Single-residue swaps in a nanobody against the RQC P-site tRNA stabilizing factor

The target was the bacterial RQC P-site tRNA stabilizing factor, modelled with this sequence: MRLDKYLKISRLIKRRTVANEACDAGRVLVNEQQVRASYQVKPGDIIEINMGTRAVRVEVLSVQENVGKNDAPLLYRLLR

The site lay in its C-terminal portion, and the binder was a 120-residue nanobody (VHH) that began as: QVQLVETGGGLVQAGGSLRLSCAASGNIYSLGVMGWFRQAPGKQRELVAAISSSGFTIYADSVKGRFTISRDNTKGSVYLQMNSLKPEDTAVYYCAADDSSSRYPIYDYWGRGTQVTVSS

Computed backbone of the complex, before any changes:
């Protein structure tokens, strides 16, 4: 699954076009490296999203597509 | 505080079944997401299955159709029925839980784990 799609379905970034732009701008790191929006996300990946004054770090738990909006947070866990 | 204790692990032949249980104690009514993770030697810990307080479930692709997660919110218990076991399922299995007050699942509570060994 593409990184920009994963960010949207997990609701870490609500819009896919915004997710794509964030990847191109270097605001999204996977395993501490800038990647393209087309990066294939896998369980165990560490995604860091720069949200201005802080970063959100998550571990990918699942890349399933059949997850309802209210249950999207089950796709990952927040890291501290 | 919540404490989690796993039971039901053991040695089983390929194709066999096991049922894991996780008992929660302490402030069990604050629990949100509960789940099962596993770690094989030399590998990263991975999600096996998770279940929300409303009963919505997710599964790792490798266990879909073979494993079933369930929970009893009144007991604070979560279960994993494991059918059609394969040698690749050999791991330490951990119960984990999140506090329902958290917007995002952090999985603050973890059990000590139970060994599951599947022989060919």
């Amino acid at each position: 699954m593409r990184l920009d799609k994963y960010l949207k379905i997990s609701r870490l970034i609500k819009r896919r076009t915004v997710a794509n732009e964030a990847c191109d701008a270097g605001r999204v790191l996977v395993n501490e490296q800038q990647v393209r929006a087309s990066y294939q996300v896998k369980p165990g990946d560490i995604i860091e999203i720069n949200m201005g004054t802080r970063a959100v770090r998550v571990e990918v738990l699942s890349v399933q597509e059949n997850v309802g909006k209210n249950d999207a947070p089950l796709l990952y866990r927040l890291l501290r | 505080q919540v404490q989690l204790v796993e039971t039901g692990g053991g040695l089983v032949q390929a194709g066999g079944s096991l049922r894991l249980s996780c008992a929660a104690s302490g402030n069990i009514y604050s629990l949100g997401v509960m789940g099962w993770f596993r770690q094989a030697p030399g590998k990263q810990r991975e999600l096996v299955a998770a279940i929300s307080s409303s009963g919505f479930t997710i599964y790792a692709d490798s266990v879909k159709g073979r494993f079933t997660i369930s929970r009893d919110n009144t007991k604070g218990s979560v279960y994993l029925q494991m059918n059609s076991l394969k040698p690749e399922d050999t791991a330490v299995y951990y119960c984990a839980a999140d506090d329902s007050s958290s917007r995002y699942p952090i999985y603050d509570y973890w059990g000590r784990g139970t060994q599951v060994t599947v022989s060919s």

Numbering is sequential along each chain and follows no antibody scheme. The site on the target included a helical stretch bearing Asp71, Pro73 and Leu74, the strand residues Tyr76, Arg77 and Leu78, and the loop residues Leu61, Ser62, Gln64, Val67 and Arg80. All structures and changes in binding described here were computed, and none was measured. Each step made one swap in the working design, meaning the best design up to that point.

Step 1. Tyr107Phe changed a CDR3 residue that lay against target Arg77. Carrying this swap, the binder was predicted to attach less firmly, and Tyr107 was kept. The variant could not be placed reliably on the target. Phenylalanine lacks only the hydroxyl of tyrosine, so that group probably mattered, although no partner for it was identified.

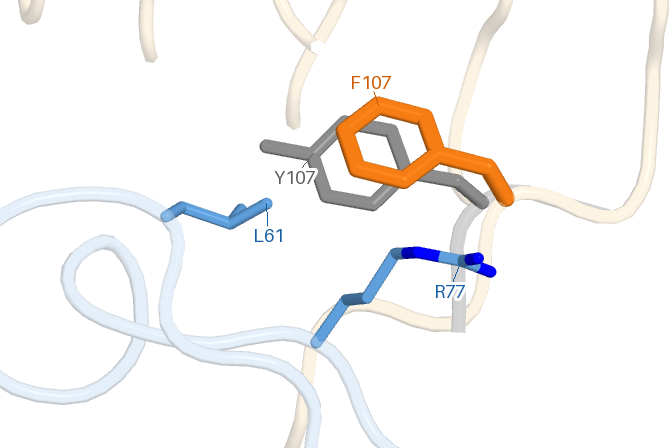
Tyr107Phe is shown with the old side chain in gray, the new one in orange, and target Leu61 and Arg77 in blue. Only one of the repeated predictions is pictured each time, with dashes for its possible hydrogen bonds; a bond that most other predictions lack is treated as absent in the text.

Step 2. Tyr59Glu replaced a CDR2 residue that only grazed target Ser62 and Gln64. The variant was predicted to bind about as well as the working design and was not adopted. Glu59 still brushed Gln64, and binder Phe56 gained contact with target Leu74. Position 59 seemed too peripheral for a negative charge to matter.

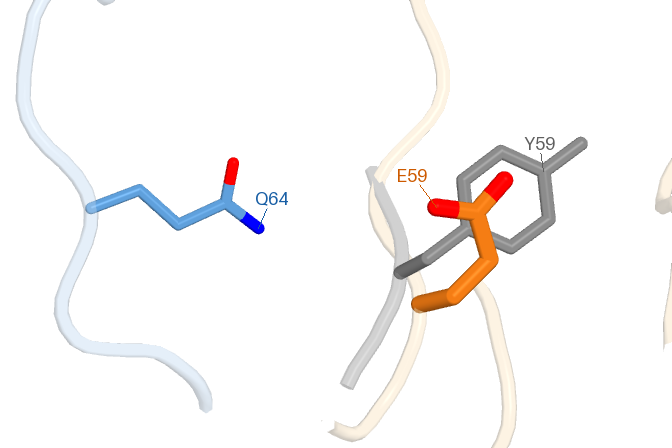
Tyr59Glu is shown beside target Gln64.

Step 3. Tyr104Thr removed a CDR3 ring that rested on target Tyr76 and Leu78. The resulting binder was expected to bind about as avidly as the working design, which stayed unchanged. Threonine reached the same residues, suggesting that this contact did not require a large aromatic side chain.

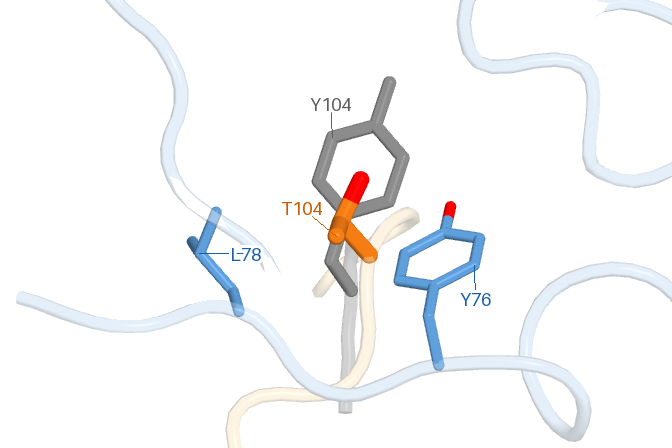
Tyr104Thr is shown with target Tyr76 and Leu78.

Step 4. Pro105Asn altered a CDR3 residue that sat against target Pro73 and shared a backbone-to-backbone hydrogen bond with target Leu78. In the prediction, the variant was about as good a binder as the working design, and proline remained. Asn105 preserved both interactions and added a hydrogen bond to the Pro73 backbone, while binder Phe56 reached target Leu74. The added bond may have offset the loss of proline's rigidity.

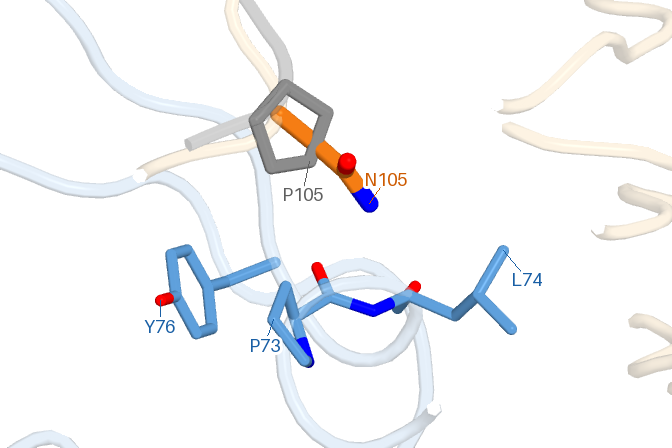
Pro105Asn is shown with target Pro73, Leu74 and Tyr76.

Step 5. Val33Ile lengthened a CDR1 side chain that touched target Leu74. With this swap, the binder was predicted to attach more firmly, and it became the working design. Ile33 contacted target Pro73 as well as Leu74. Elsewhere, binder Phe56 exchanged target Val67 for Leu74, and binder Tyr104 reached target Leu12. The extra carbon probably covered more of the nonpolar surface of the helix.

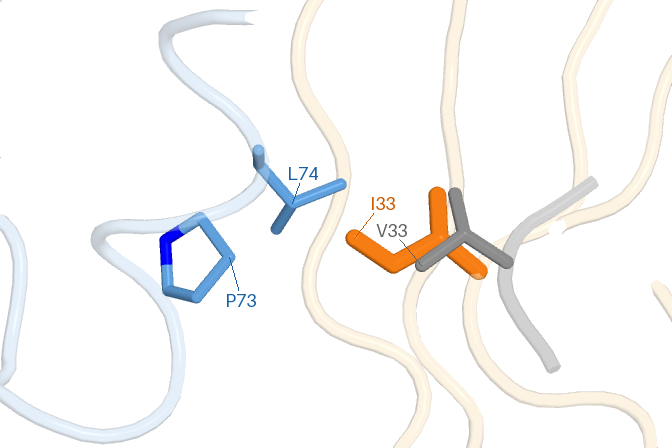
Val33Ile is shown with target Pro73 and Leu74.

Step 6. Ile51Arg placed a positive charge at a CDR2 position that had only marginal contact with target Leu74. As modelled, the variant bound about as well, and it was set aside. Arg51 remained just as marginal, and binder Phe56 regained target Val67. The side chain at position 51 apparently contributed little to the interface.

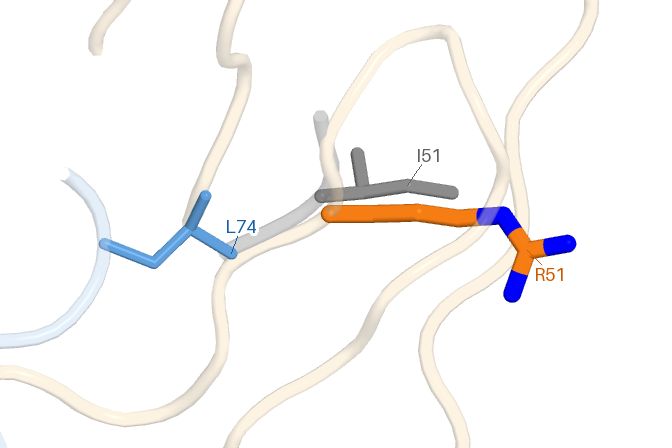
Ile51Arg is shown near target Leu74.

Step 7. Ser52Leu enlarged a small CDR2 residue that lightly touched target Asp71 and Leu74. This binder was expected to bind far less avidly than the working design and was discarded. No dependable binding arrangement emerged. Leucine may have been too bulky for the space beside the helix, and it offered no hydroxyl to the nearby aspartate.

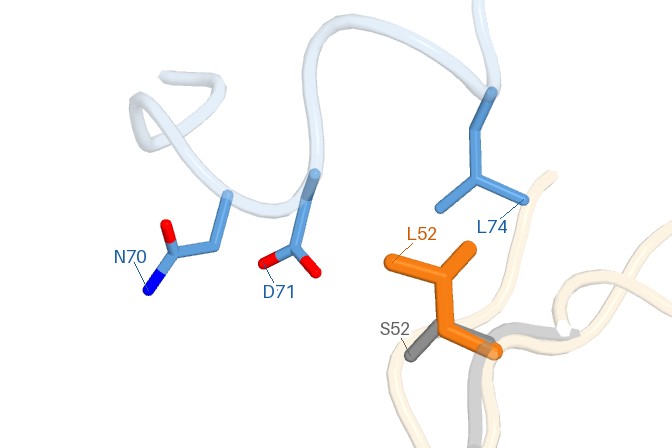
The Ser52Leu variant is laid onto the earlier design's pose, with target Asn70, Asp71 and Leu74.

Step 8. Pro105Thr replaced the CDR3 proline, which now lay against target Pro73 and Tyr76 and retained its backbone bond to target Leu78. The variant was computed to be a far worse binder than the working design and was dropped. Thr105 kept the Pro73 contact and Leu78 bond and hydrogen-bonded to the Pro73 backbone, but lost Tyr76. Binder Tyr107 lost target Leu61, while binder Phe56 gained target Val67. Asparagine had made similar contacts without penalty, albeit before Val33Ile, so threonine's branching next to the backbone may have suited this loop poorly.

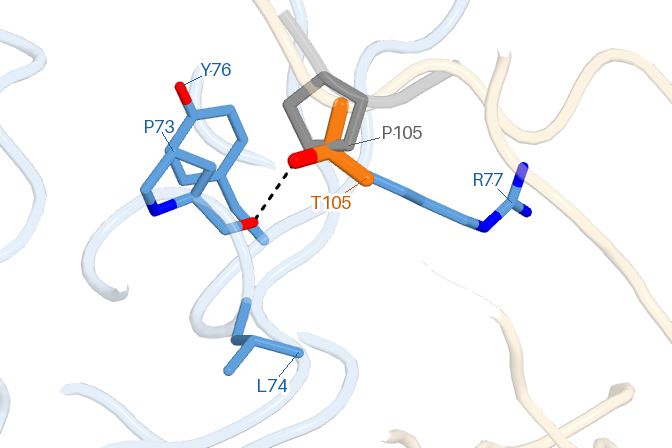
Pro105Thr is shown with target Pro73, Leu74, Tyr76 and Arg77.

Step 9. Ile58His changed a CDR2 residue that pressed against target Gln64 and Leu74. Carrying histidine, the binder was predicted to attach far less firmly, so Ile58 stayed. The modelled complex was too uncertain to assign contacts. A flat, polar ring was plausibly a poor substitute for an aliphatic side chain beside Leu74.

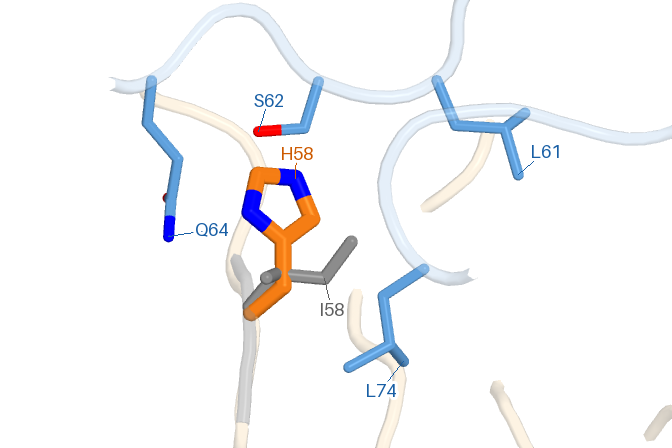
The Ile58His variant is laid onto the earlier design's pose, with target Leu61, Ser62, Gln64 and Leu74.

Step 10. Asp98Thr removed a negative charge from a CDR3 position with no consistent target contact. The variant was predicted to bind better and became the working design. Thr98 made no consistent contact either. Binder Phe56 lost target Leu74, and binder Tyr104 lost target Leu12 and Tyr76. The contacts did not explain the gain, though an effect on loop shape or overall charge was possible.

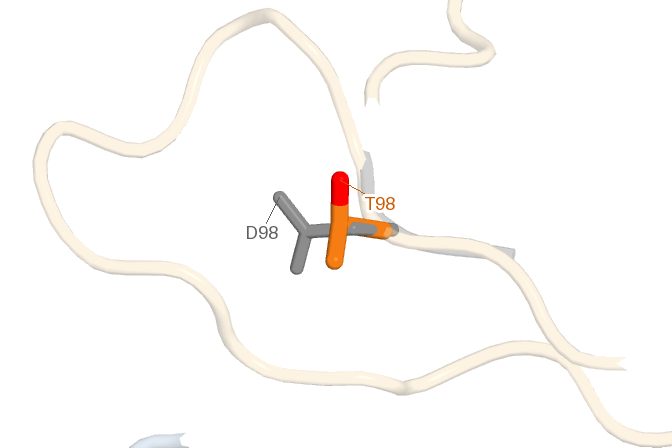
Asp98Thr is shown with no target residue close enough to be drawn.

Step 11. Phe56Gly removed a CDR2 side chain that leaned on target Val67 and Asp71. The binder with this swap was expected to bind more avidly than the working design, and it was carried forward. Gly56 only skimmed target Asp71 and Leu74, but binder Thr57 gained a backbone hydrogen bond to target Gln64. Losing the ring, or gaining glycine's flexibility, may have let the neighbouring backbone settle against the target.

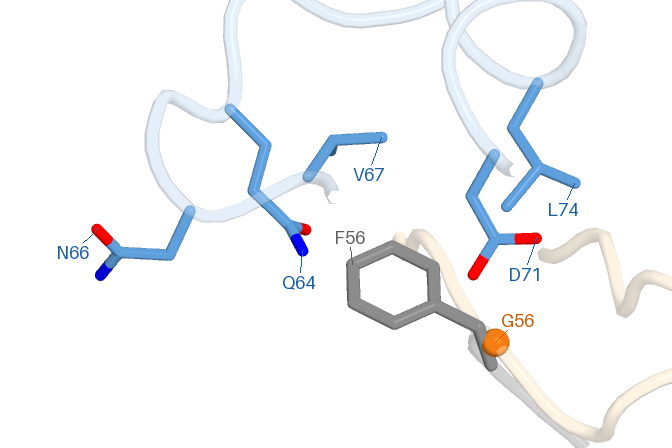
Phe56Gly is shown with target Gln64, Val67, Asp71 and Leu74.

Step 12. Tyr59Lys replaced the CDR2 tyrosine that brushed target Gln64. In the model, the variant was about as good a binder as the working design, and it was not retained. Lys59 made the same faint contact. Tolerance of both glutamate and lysine suggested that this position had little preference for either charge.

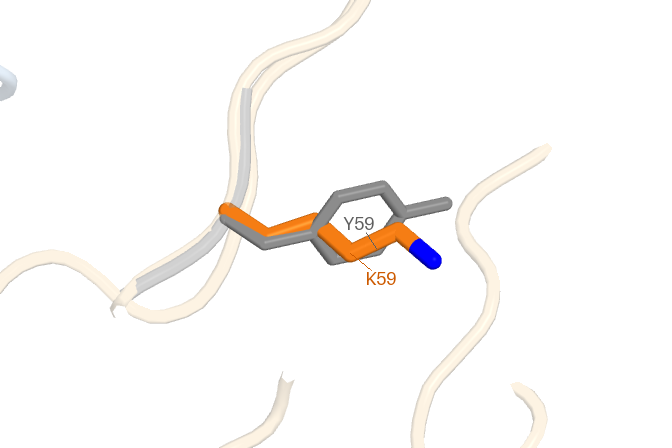
Tyr59Lys is shown with no target residue near enough to appear.

Step 13. Ile106Val shortened a CDR3 side chain that contacted target Leu78 and Arg80. Carrying valine, the binder was predicted to attach with roughly equal firmness, and the working design kept isoleucine. Val106 held Leu78 but no longer reached Arg80, implying that the latter contact added little at this position.

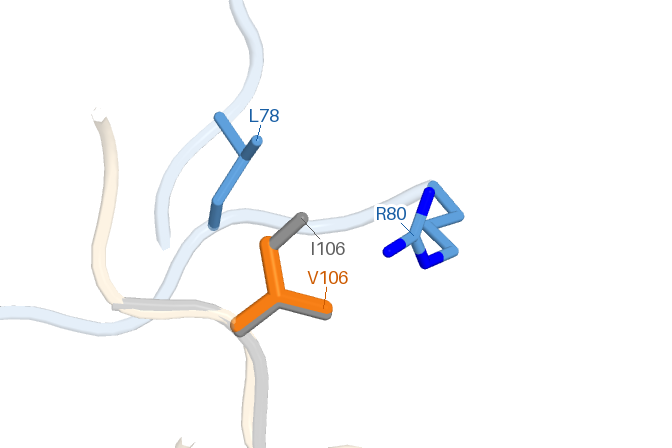
Ile106Val is shown with target Leu78 and Arg80.

Step 14. Ile33Val restored the original CDR1 residue where isoleucine spanned target Pro73 and Leu74. The variant was computed to bind worse, so Ile33 remained. Val33 touched only Leu74, although binder Tyr104 regained target Leu12. This mirrored step 5 in a later background and supported the inference that reaching Pro73 was useful.

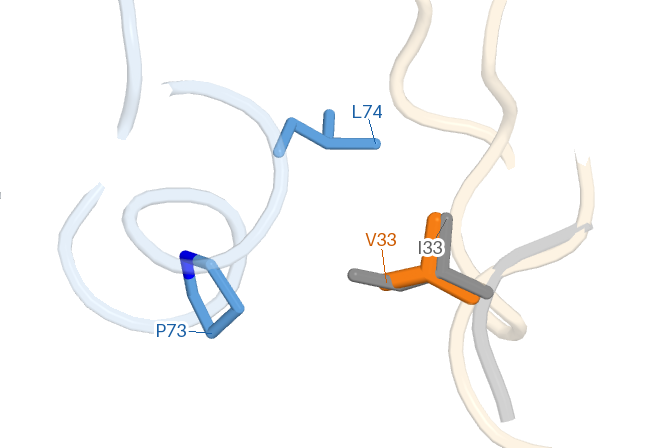
Ile33Val is shown with target Pro73 and Leu74.

Step 15. Thr57Trp enlarged the CDR2 residue that made a backbone hydrogen bond to target Gln64. This binder was expected to bind about as avidly as the working design and was not taken further. Trp57 kept the bond and also rested against Gln64. The useful interaction here probably came from the backbone, which either residue could supply.

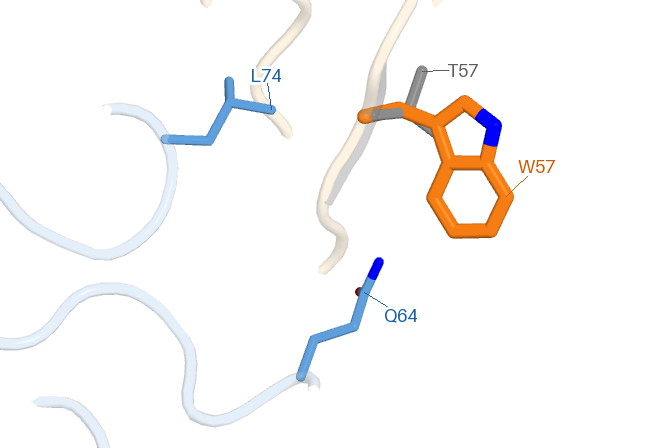
Thr57Trp is shown with target Gln64 and Leu74.

Step 16. Pro105Leu exchanged the CDR3 proline that contacted target Pro73 and Tyr76 and bonded to the backbone of target Leu78. The variant was predicted to be a much worse binder than the working design and was rejected. Leu105 preserved all these interactions, so contacts did not account for the loss. Leucine may have given up proline's conformational restraint without the compensating hydrogen bond that asparagine had offered.

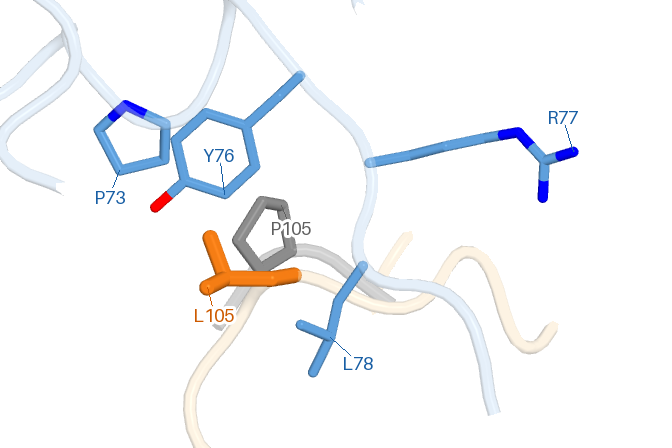
Pro105Leu is shown with target Pro73, Tyr76, Arg77 and Leu78.

Step 17. Ile58Tyr put an aromatic ring at the CDR2 position that now met target Ser62 and Leu74. With tyrosine there, the binder was predicted to attach much less firmly, and the swap was discarded. The binder shifted on the target, and Tyr58 lay on target Leu61, which binder Phe37 and Leu47 no longer touched. Binder Thr57 also lost its bond to target Gln64. Binder Ser52 gained packing against target Asp71, and binder Ser54 and Arg103 hydrogen-bonded to target Asn70 and the target Arg11 backbone, respectively. Taken with histidine, this suggested that rings fitted poorly in the space isoleucine occupied.

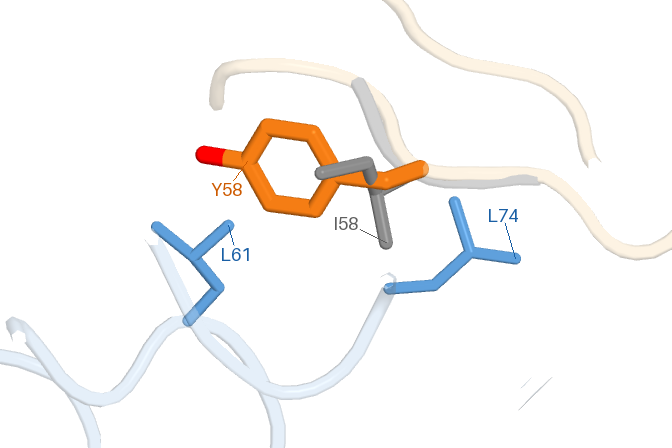
Ile58Tyr is shown with the old binder laid onto the new pose, beside target Leu61 and Leu74.

Step 18. Ile33Pro replaced the CDR1 residue lying across target Pro73 and Leu74. As modelled, the variant bound far worse, and the working design stood. Pro33 touched only Leu74. Binder Ser52 and Thr57 lost their hydrogen bonds to target Asp71 and Gln64, respectively, and binder Ile58 lost target Ser62 while gaining Leu75. Binder Ala50 reached target Leu74, and binder Tyr59 formed a backbone bond to Gln64. Proline missed Pro73 as valine had, and its backbone constraints probably also disturbed the seating of CDR2.

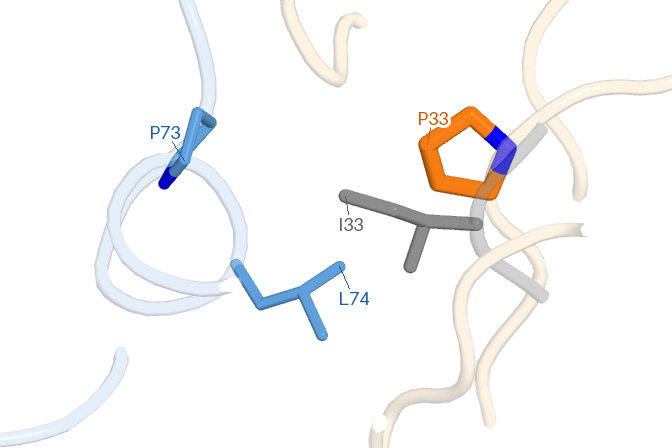
Ile33Pro is shown with target Pro73 and Leu74.

The best design overall was Val33Ile + Phe56Gly + Asp98Thr, which had a confidently modelled interface and was predicted to bind far better than the starting nanobody. Its sequence was: QVQLVETGGGLVQAGGSLRLSCAASGNIYSLGIMGWFRQAPGKQRELVAAISSSGGTIYADSVKGRFTISRDNTKGSVYLQMNSLKPEDTAVYYCAATDSSSRYPIYDYWGRGTQVTVSS

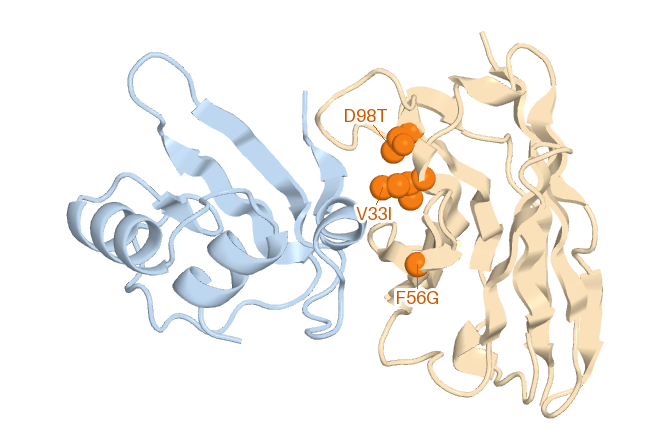
The whole final complex is shown with the target in pale blue, the binder in pale orange, and side chains that differ from the start as orange spheres.

The predictions favored a binder that covered target Pro73 and Leu74 with closely fitting nonpolar side chains: isoleucine at positions 33 and 58, and proline at 105, where asparagine was the only tolerated alternative tried. Around this patch, binder Ser52 and Ser54 hydrogen-bonded to target Asp71, and binder Thr57 and Pro105 made backbone bonds to target Gln64 and Leu78. Tyrosine was preferred to phenylalanine at 107, against target Arg77. Framework Phe37 and Leu47 of the binder covered target Leu61, and binder Asp108 formed a salt bridge with target Arg80, although these positions, like 54, were never varied.

The predictions also favored glycine over phenylalanine at binder position 56 and threonine over aspartate at 98, while positions 51, 57, 59, 104 and 106 accepted the swaps tried without benefit. They argued against leucine's bulk at 52, aromatic rings at 58, threonine or leucine at 105, and valine or especially proline at 33.